Antibody variants against a Bacillales spore coat protein

The target is a spore coat protein from Bacillales: MNHNKDYDRDHDREDTLHTGGLQDVLKQAYEVEDELMRQYMITAERIHDNPELKDRLLNFAQGNAKRTRQLQDELKQL

The starting antibody Fv, numbered sequentially along each chain, is: VH: QVQLVQSGAEVKKPGASVKVSCKASGYNIRRSTINWVRQAPGQGLEWMGWIIPLDGATNYAQKVQGRVTMTADTSTSTAYMDLRSLRSDDTAVYYCARGYLPSPYNPMDVWGQGTTVTVSS VL: DIVMTQTPLSLSVTPGQPASISCKSSQSLYDISHGTLLYWYLQKPGQPPQLLIYKASNRYSGVPDRFSGSGSGTDFTLKISRVEAEDVGIYYCMQNREVPITFGQGTKVEIK

Computed backbone of the complex, before any changes:
Amino acid sequence: MNHNKDYDRDHDREDTLHTGGLQDVLKQAYEVEDELMRQYMITAERIHDNPELKDRLLNFAQGNAKRTRQLQDELKQL
Amino acid sequence: QVQLVQSGAEVKKPGASVKVSCKASGYNIRRSTINWVRQAPGQGLEWMGWIIPLDGATNYAQKVQGRVTMTADTSTSTAYMDLRSLRSDDTAVYYCARGYLPSPYNPMDVWGQGTTVTVSS
Amino acid sequence: DIVMTQTPLSLSVTPGQPASISCKSSQSLYDISHGTLLYWYLQKPGQPPQLLIYKASNRYSGVPDRFSGSGSGTDFTLKISRVEAEDVGIYYCMQNREVPITFGQGTKVEIK
Repeated sequence: MNHNKDYDRDHDREDTLHTGGLQDVLKQAYEVEDELMRQYMITAERIHDNPELKDRLLNFAQGNAKRTRQLQDELKQL
Repeated sequence: QVQLVQSGAEVKKPGASVKVSCKASGYNIRRSTINWVRQAPGQGLEWMGWIIPLDGATNYAQKVQGRVTMTADTSTSTAYMDLRSLRSDDTAVYYCARGYLPSPYNPMDVWGQGTTVTVSS
Repeated sequence: DIVMTQTPLSLSVTPGQPASISCKSSQSLYDISHGTLLYWYLQKPGQPPQLLIYKASNRYSGVPDRFSGSGSGTDFTLKISRVEAEDVGIYYCMQNREVPITFGQGTKVEIK
């Protein structure tokens, strides 16, 4: 028994996400991004007298929309 | 009342360009994906591409890649499809159709009335 | 490209009788994030297409309950339990599981 236990973590591949587990993680991320996009878009549409906040929420939704497409592209390749 | 209203009929010669407009009313155009679908006389439906007005992302069908540009102007709530280097087999009715929310995976639930483009030599 | 094949291409129906339209896709339309990405449209004479069924089996708002969709994977069916005069037109199946978005060839439904 020696100090090599710290190095064994460098060789332990059991923590690696395999295709099935990776699909689950990315699918959950997709669902969160998609729901946030929907909520920000709906909320922004209901803002009538605070244009700065409306624009900020639309910018958030834009980021969510982009990430849903990116995540879907990754899911299709798995 | 959600509507898509398209520009009027066009007659073009081979080699010309056409730009069809699609004005959205009754909703925020940023809240949608705008598809373009054409139908040659007596033929079925052919998807040409989509634009997501929220961020300007586009995807074009391979058959029109390089000849088509899709744009949107959110300040006028209007989407545009510009088809260049027209050929006689581009003769068709051109439709815009929205999918709800800026996702390409929602159905095309509201359609414009169509724009007839005739390309004749 | 996913090829969508409809049968029959033409259907002549006595009013009040059922009709059934088949759509086959060249690949599964199941998507892990969205479920089954199969849709049915009706194009009445002189009109743009209108959505009838989304995600294989869900009726769109305002669509009569005589319309029903079923199927999964690659095999799908649209049924009209009692055809009416207003149901005349061309029916298309569509997939948006991958680009290019593709349609079936269409099924023309007529009253005889």

All structures and outcomes here come from computational predictions of the binding interface, and none has been measured.

Does light S33M hurt or help predicted binding? It helps. The starting design has no reliably modelled position on the target, whereas light Met33 lies against target Lys27, Tyr30, Glu31, Gln72 and Leu75. A long, flexible, nonpolar side chain probably fills space that serine cannot reach. This candidate becomes the parent, the design on which further swaps are made and judged.

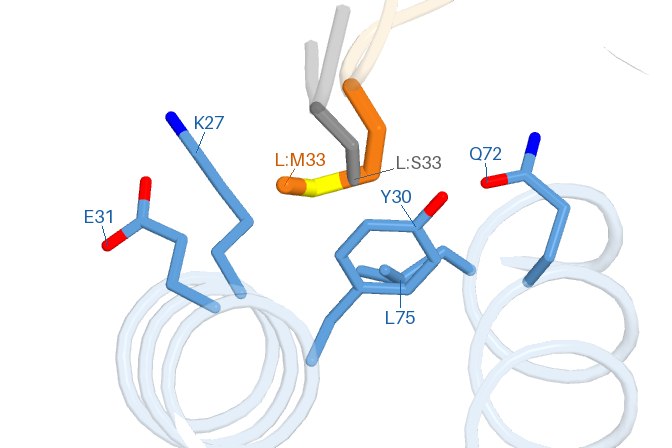
Light S33M beside target Lys27, Tyr30, Glu31, Gln72 and Leu75, with the old side chain gray, the new one orange and the target residues blue. Only one of the repeated predictions is pictured each time, with dashes for its possible hydrogen bonds; the text goes by what most predictions agree on, which may be fewer bonds.

Is the light R97S candidate predicted to outperform the parent? No, they perform alike, and the parent stays. Both residues hydrogen-bond to target Lys76 through their backbone. Serine gives up arginine's packing against that lysine but also removes a nearby like charge, so the two effects may cancel.

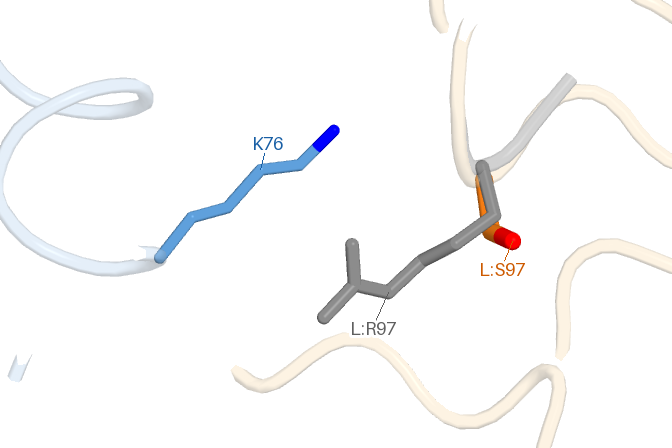
Light R97S beside target Lys76.

Is computed binding up, down or flat after heavy P102I? Down, so proline stays. Either residue rests on target Met37 and Met41. Elsewhere, heavy Arg31 gains contact with target Met41, but heavy Leu54 loses target Met37 and heavy Tyr105 stops packing against target Lys76. Proline's rigid ring may hold this loop, CDR-H3, in a shape that suits its neighbours.

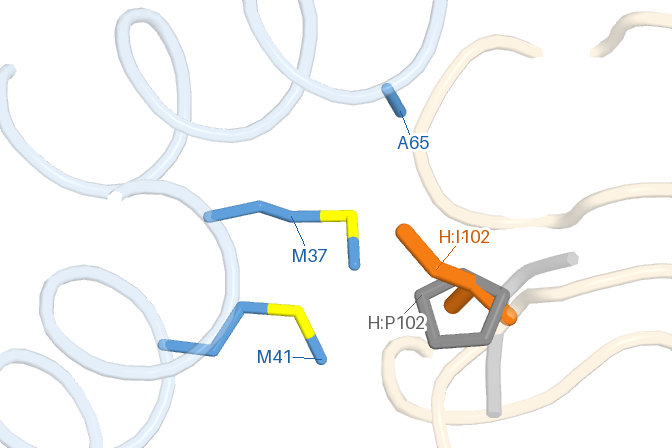
Heavy P102I with target Met37, Met41 and Ala65.

Does heavy Y105R help or hurt modelled binding? It hurts badly and is not kept. In the parent, this CDR-H3 tyrosine lies against target Gln72 and Lys76 and hydrogen-bonds to the lysine. With arginine, the antibody can no longer be placed with confidence. Repulsion from Lys76 and loss of the ring are plausible causes, though there are no trustworthy new contacts to check.

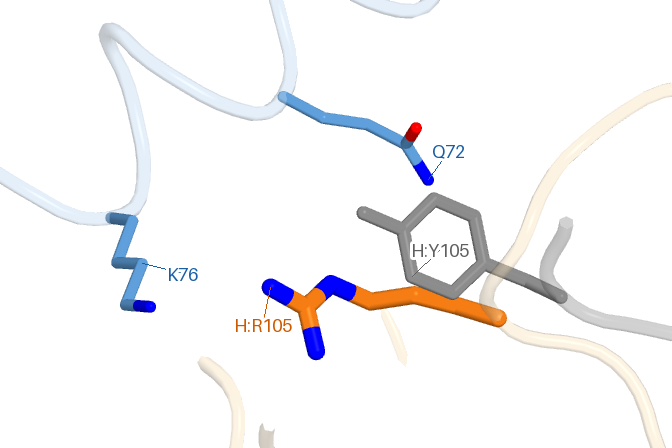
Heavy Y105R with target Gln72 and Lys76.

Does the heavy P104R candidate beat the parent in predicted binding? No, it falls far short and is set aside. Heavy Pro104 sits against target Arg69, and the swap leaves the arrangement of the complex uncertain. It may both loosen the loop and bring two positive charges together.

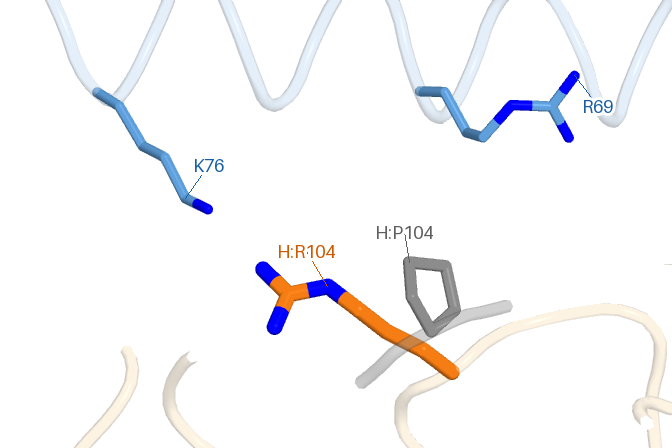
Heavy P104R with target Arg69 and Lys76.

After heavy L101Y, does expected binding rise, fall or hold level? It rises sharply. Leucine at this CDR-H3 position only grazes target Arg38, while tyrosine hydrogen-bonds to target Asp34 and packs against both Asp34 and Met37. A broad ring with a polar tip seems well matched to a patch that mixes charged and nonpolar groups. This candidate becomes the parent.

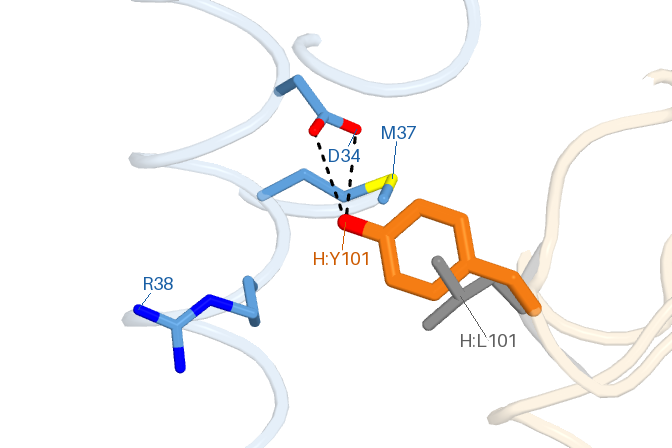
Heavy L101Y with target Asp34, Met37 and Arg38.

Is light I32E predicted to hurt or help binding? It hurts, so isoleucine stays. From CDR-L1, light Ile32 touches target Gln23, Lys27 and Leu75. Glutamate keeps only Lys27, with which it forms a salt bridge. The charge pair apparently does not repay the lost packing, perhaps because charged groups must shed water to meet.

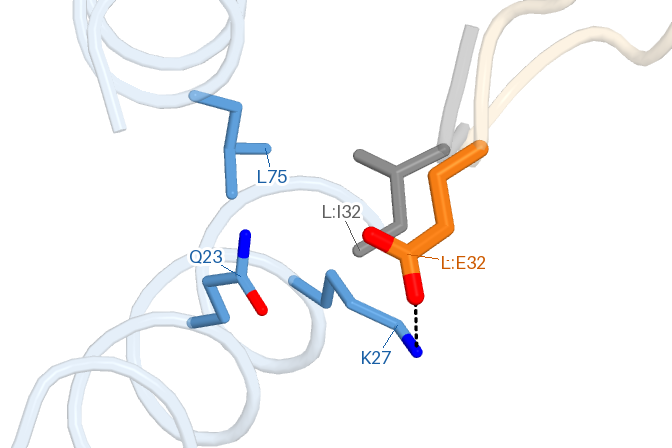
Light I32E with target Gln23, Lys27 and Leu75.

Does the heavy S103N candidate outdo the parent in modelled binding? No, the two are about equal, and the parent is retained. Heavy Ser103 makes no lasting contact with the target, and asparagine merely brushes target Tyr30. Although the position lies within CDR-H3, neither small polar side chain appears to contribute much.

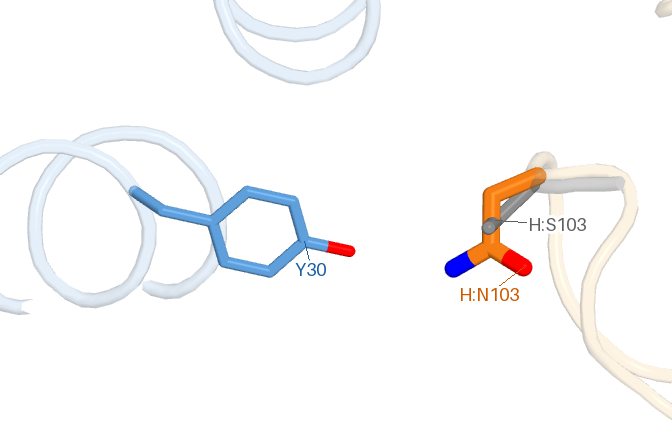
Heavy S103N beside target Tyr30.

Up, down or flat: where does predicted binding go with light D31H? Far down, and aspartate stays. Light Asp31 hydrogen-bonds to target Gln72, whereas histidine leans on target Lys76 instead. Heavy Tyr105 also loses its hydrogen bond to Lys76, and light His34 leaves target Tyr30 to bond with Gln72. New packing by heavy Pro104 on target Arg69 and by light Arg97 on Lys76 does not compensate. The aspartate seems to help organize a polar network spanning both antibody chains.

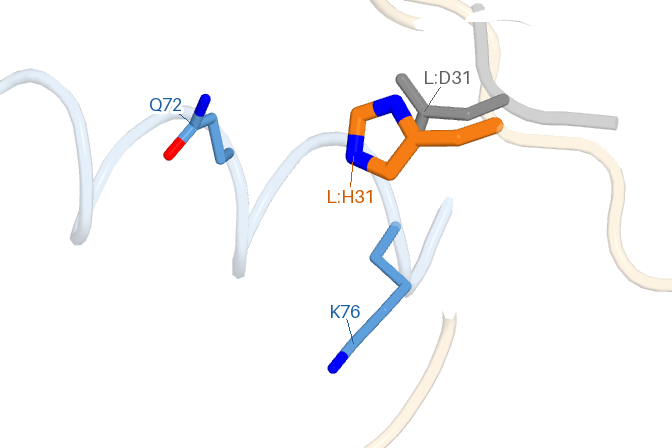
Light D31H with target Gln72 and Lys76.

Does light M33F help or hurt computed binding? It hurts greatly, so methionine remains. In the current parent, light Met33 contacts target Lys27, Tyr30, Glu31 and Leu75, and phenylalanine trades Glu31 for Gln72. That modest change does not explain so large a drop. With serine also predicted to be weaker, the site may need a side chain that is long yet able to bend, as a rigid ring cannot.

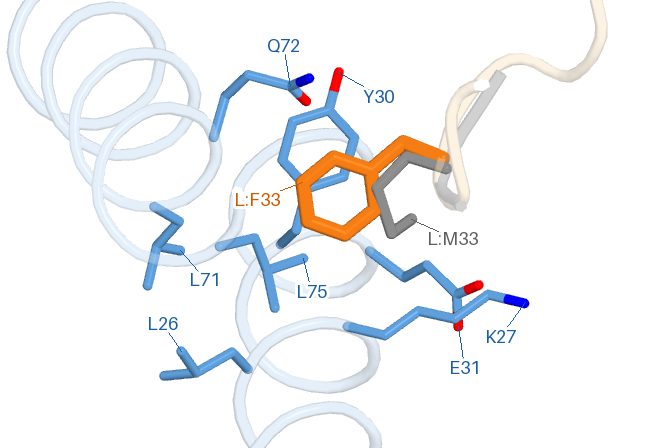
Light M33F among target Leu26, Lys27, Tyr30, Glu31, Leu71, Gln72 and Leu75.

Is the heavy P53V candidate expected to bind better than the parent? Yes, it outperforms the parent and takes its place. Neither residue at this CDR-H2 position touches the target consistently, and the only contact change is that light Ile32 loses target Leu75. The contacts therefore leave the gain unexplained, though removing proline might let the loop settle more comfortably.

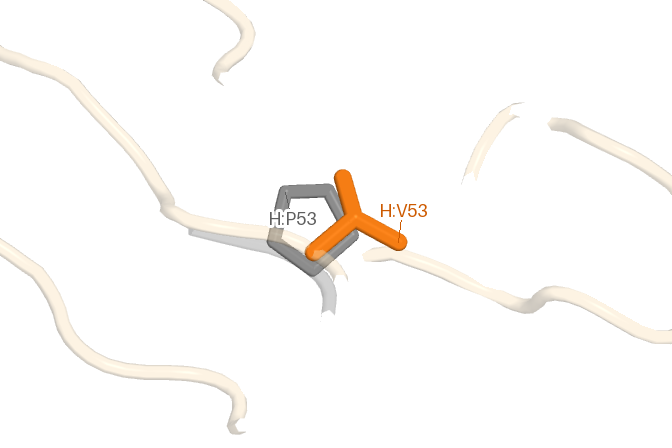
Heavy P53V, with no target residue near enough to be drawn.

Does heavy L54I move predicted binding up, down or not at all? Down, and leucine is kept. Heavy Leu54 nestles against target Met37, Met41, Ala61 and Gln62, with a backbone hydrogen bond to Gln62. Isoleucine preserves all of this except the Met37 contact. Farther away, heavy Arg31 loses packing on target Glu45, as does light Met33 on target Glu31. Since the two side chains are isomers, the position of the branch probably decides the fit.

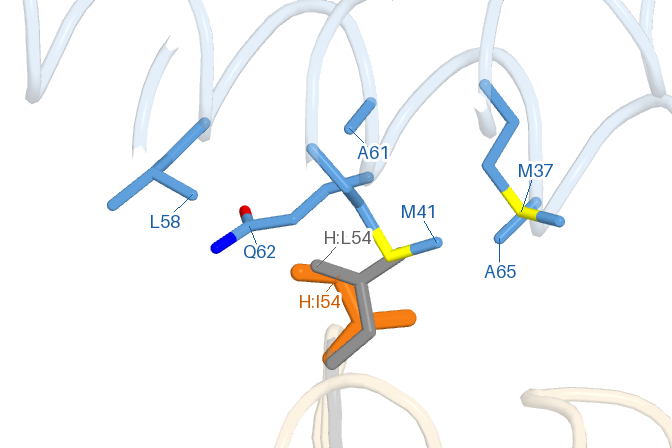
Heavy L54I among target Met37, Met41, Leu58, Ala61, Gln62 and Ala65.

Is heavy Y101K a help or a hindrance to modelled binding? A hindrance, so tyrosine stays. In this parent it hydrogen-bonds to target Asp34 and covers Asp34, Met37 and Arg38, while lysine offers only a salt bridge to Asp34. Other contacts shift both ways: heavy Pro102, for example, loses target Met41 as heavy Arg30 gains it. Taken with the leucine result, this suggests that the position rewards packing and polar bonding together.

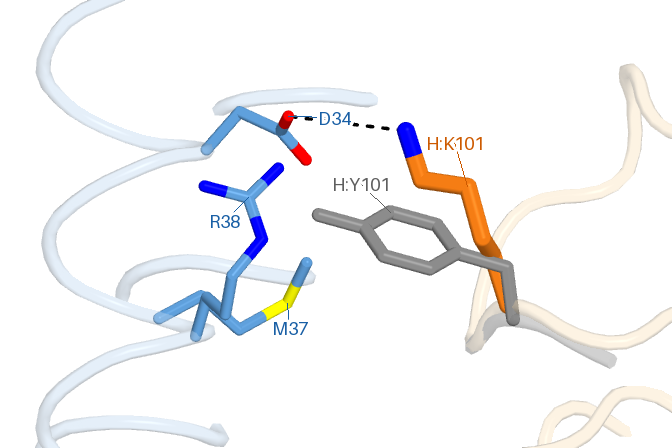
Heavy Y101K with target Asp34, Met37 and Arg38.

Does the light H34W candidate surpass the parent in computed binding? No, it does far worse and is dropped. Light His34 both rests against target Tyr30 and hydrogen-bonds to it, but tryptophan keeps only the packing. Heavy Arg31 also stops packing against target Glu45. The larger ring probably cannot present its nitrogen where the bond needs it.

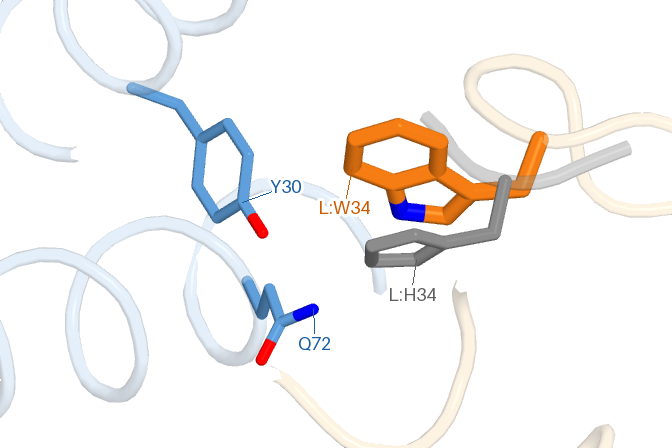
Light H34W with target Tyr30 and Gln72.

Is predicted binding higher, lower or flat after heavy I52V? Flat, and the parent is unchanged. Heavy Ile52 in CDR-H2 lies against target Arg69, which the shorter valine scarcely reaches. That bit of packing appears to matter little.

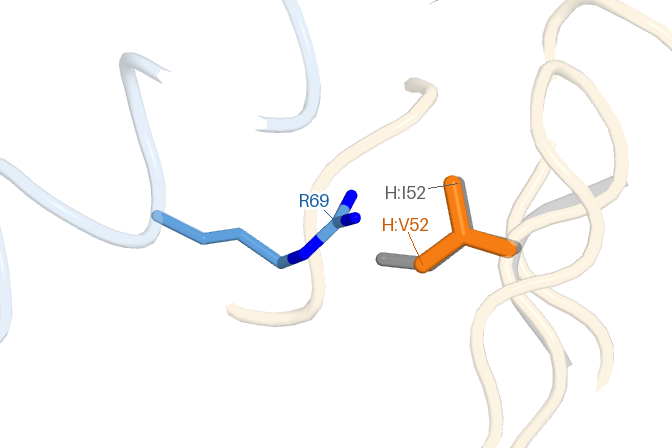
Heavy I52V beside target Arg69.

The best candidate overall combines light S33M, heavy L101Y and heavy P53V. Its interface is modelled with confidence, and it is predicted to bind far better than the starting design.

Its sequence is: VH: QVQLVQSGAEVKKPGASVKVSCKASGYNIRRSTINWVRQAPGQGLEWMGWIIVLDGATNYAQKVQGRVTMTADTSTSTAYMDLRSLRSDDTAVYYCARGYYPSPYNPMDVWGQGTTVTVSS VL: DIVMTQTPLSLSVTPGQPASISCKSSQSLYDIMHGTLLYWYLQKPGQPPQLLIYKASNRYSGVPDRFSGSGSGTDFTLKISRVEAEDVGIYYCMQNREVPITFGQGTKVEIK

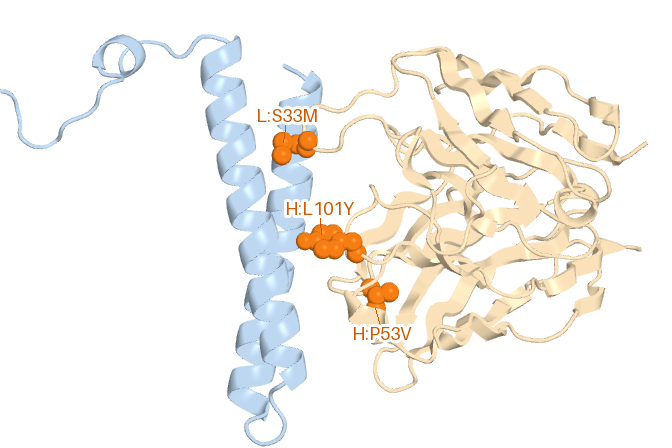
The whole final complex, with the target pale blue, the antibody pale orange and the side chains that differ from the start as orange spheres.

On this helical target, the predictions favor close packing joined to well-placed hydrogen bonds. In the light chain, that means flexible Met33 against target Lys27, Tyr30, Glu31 and Leu75, with nonpolar Ile32 beside it. It also means compact polar partners, light Asp31 for target Gln72 and light His34 for target Tyr30.

In the heavy chain, the predictions favor tyrosine at 101 for target Asp34, Met37 and Arg38, and at 105 for target Gln72 and Lys76. Heavy Leu54 and Pro102 cover target Met37 and Met41, with valine preferred to proline at heavy 53 and proline to arginine at heavy 104. Salt bridges from heavy Arg31 to target Glu45 and from heavy Asp55 to target Arg69 also feature in the model, though no swap tests them. Light 97, heavy 52 and heavy 103 each tolerate the one alternative tried.

The predictions disfavor arginine at heavy 104 or 105 near the target's positive Arg69 and Lys76, bulkier rings at light 31, 33 or 34, isoleucine at heavy 54 or 102, and giving up broad packing for a lone salt bridge.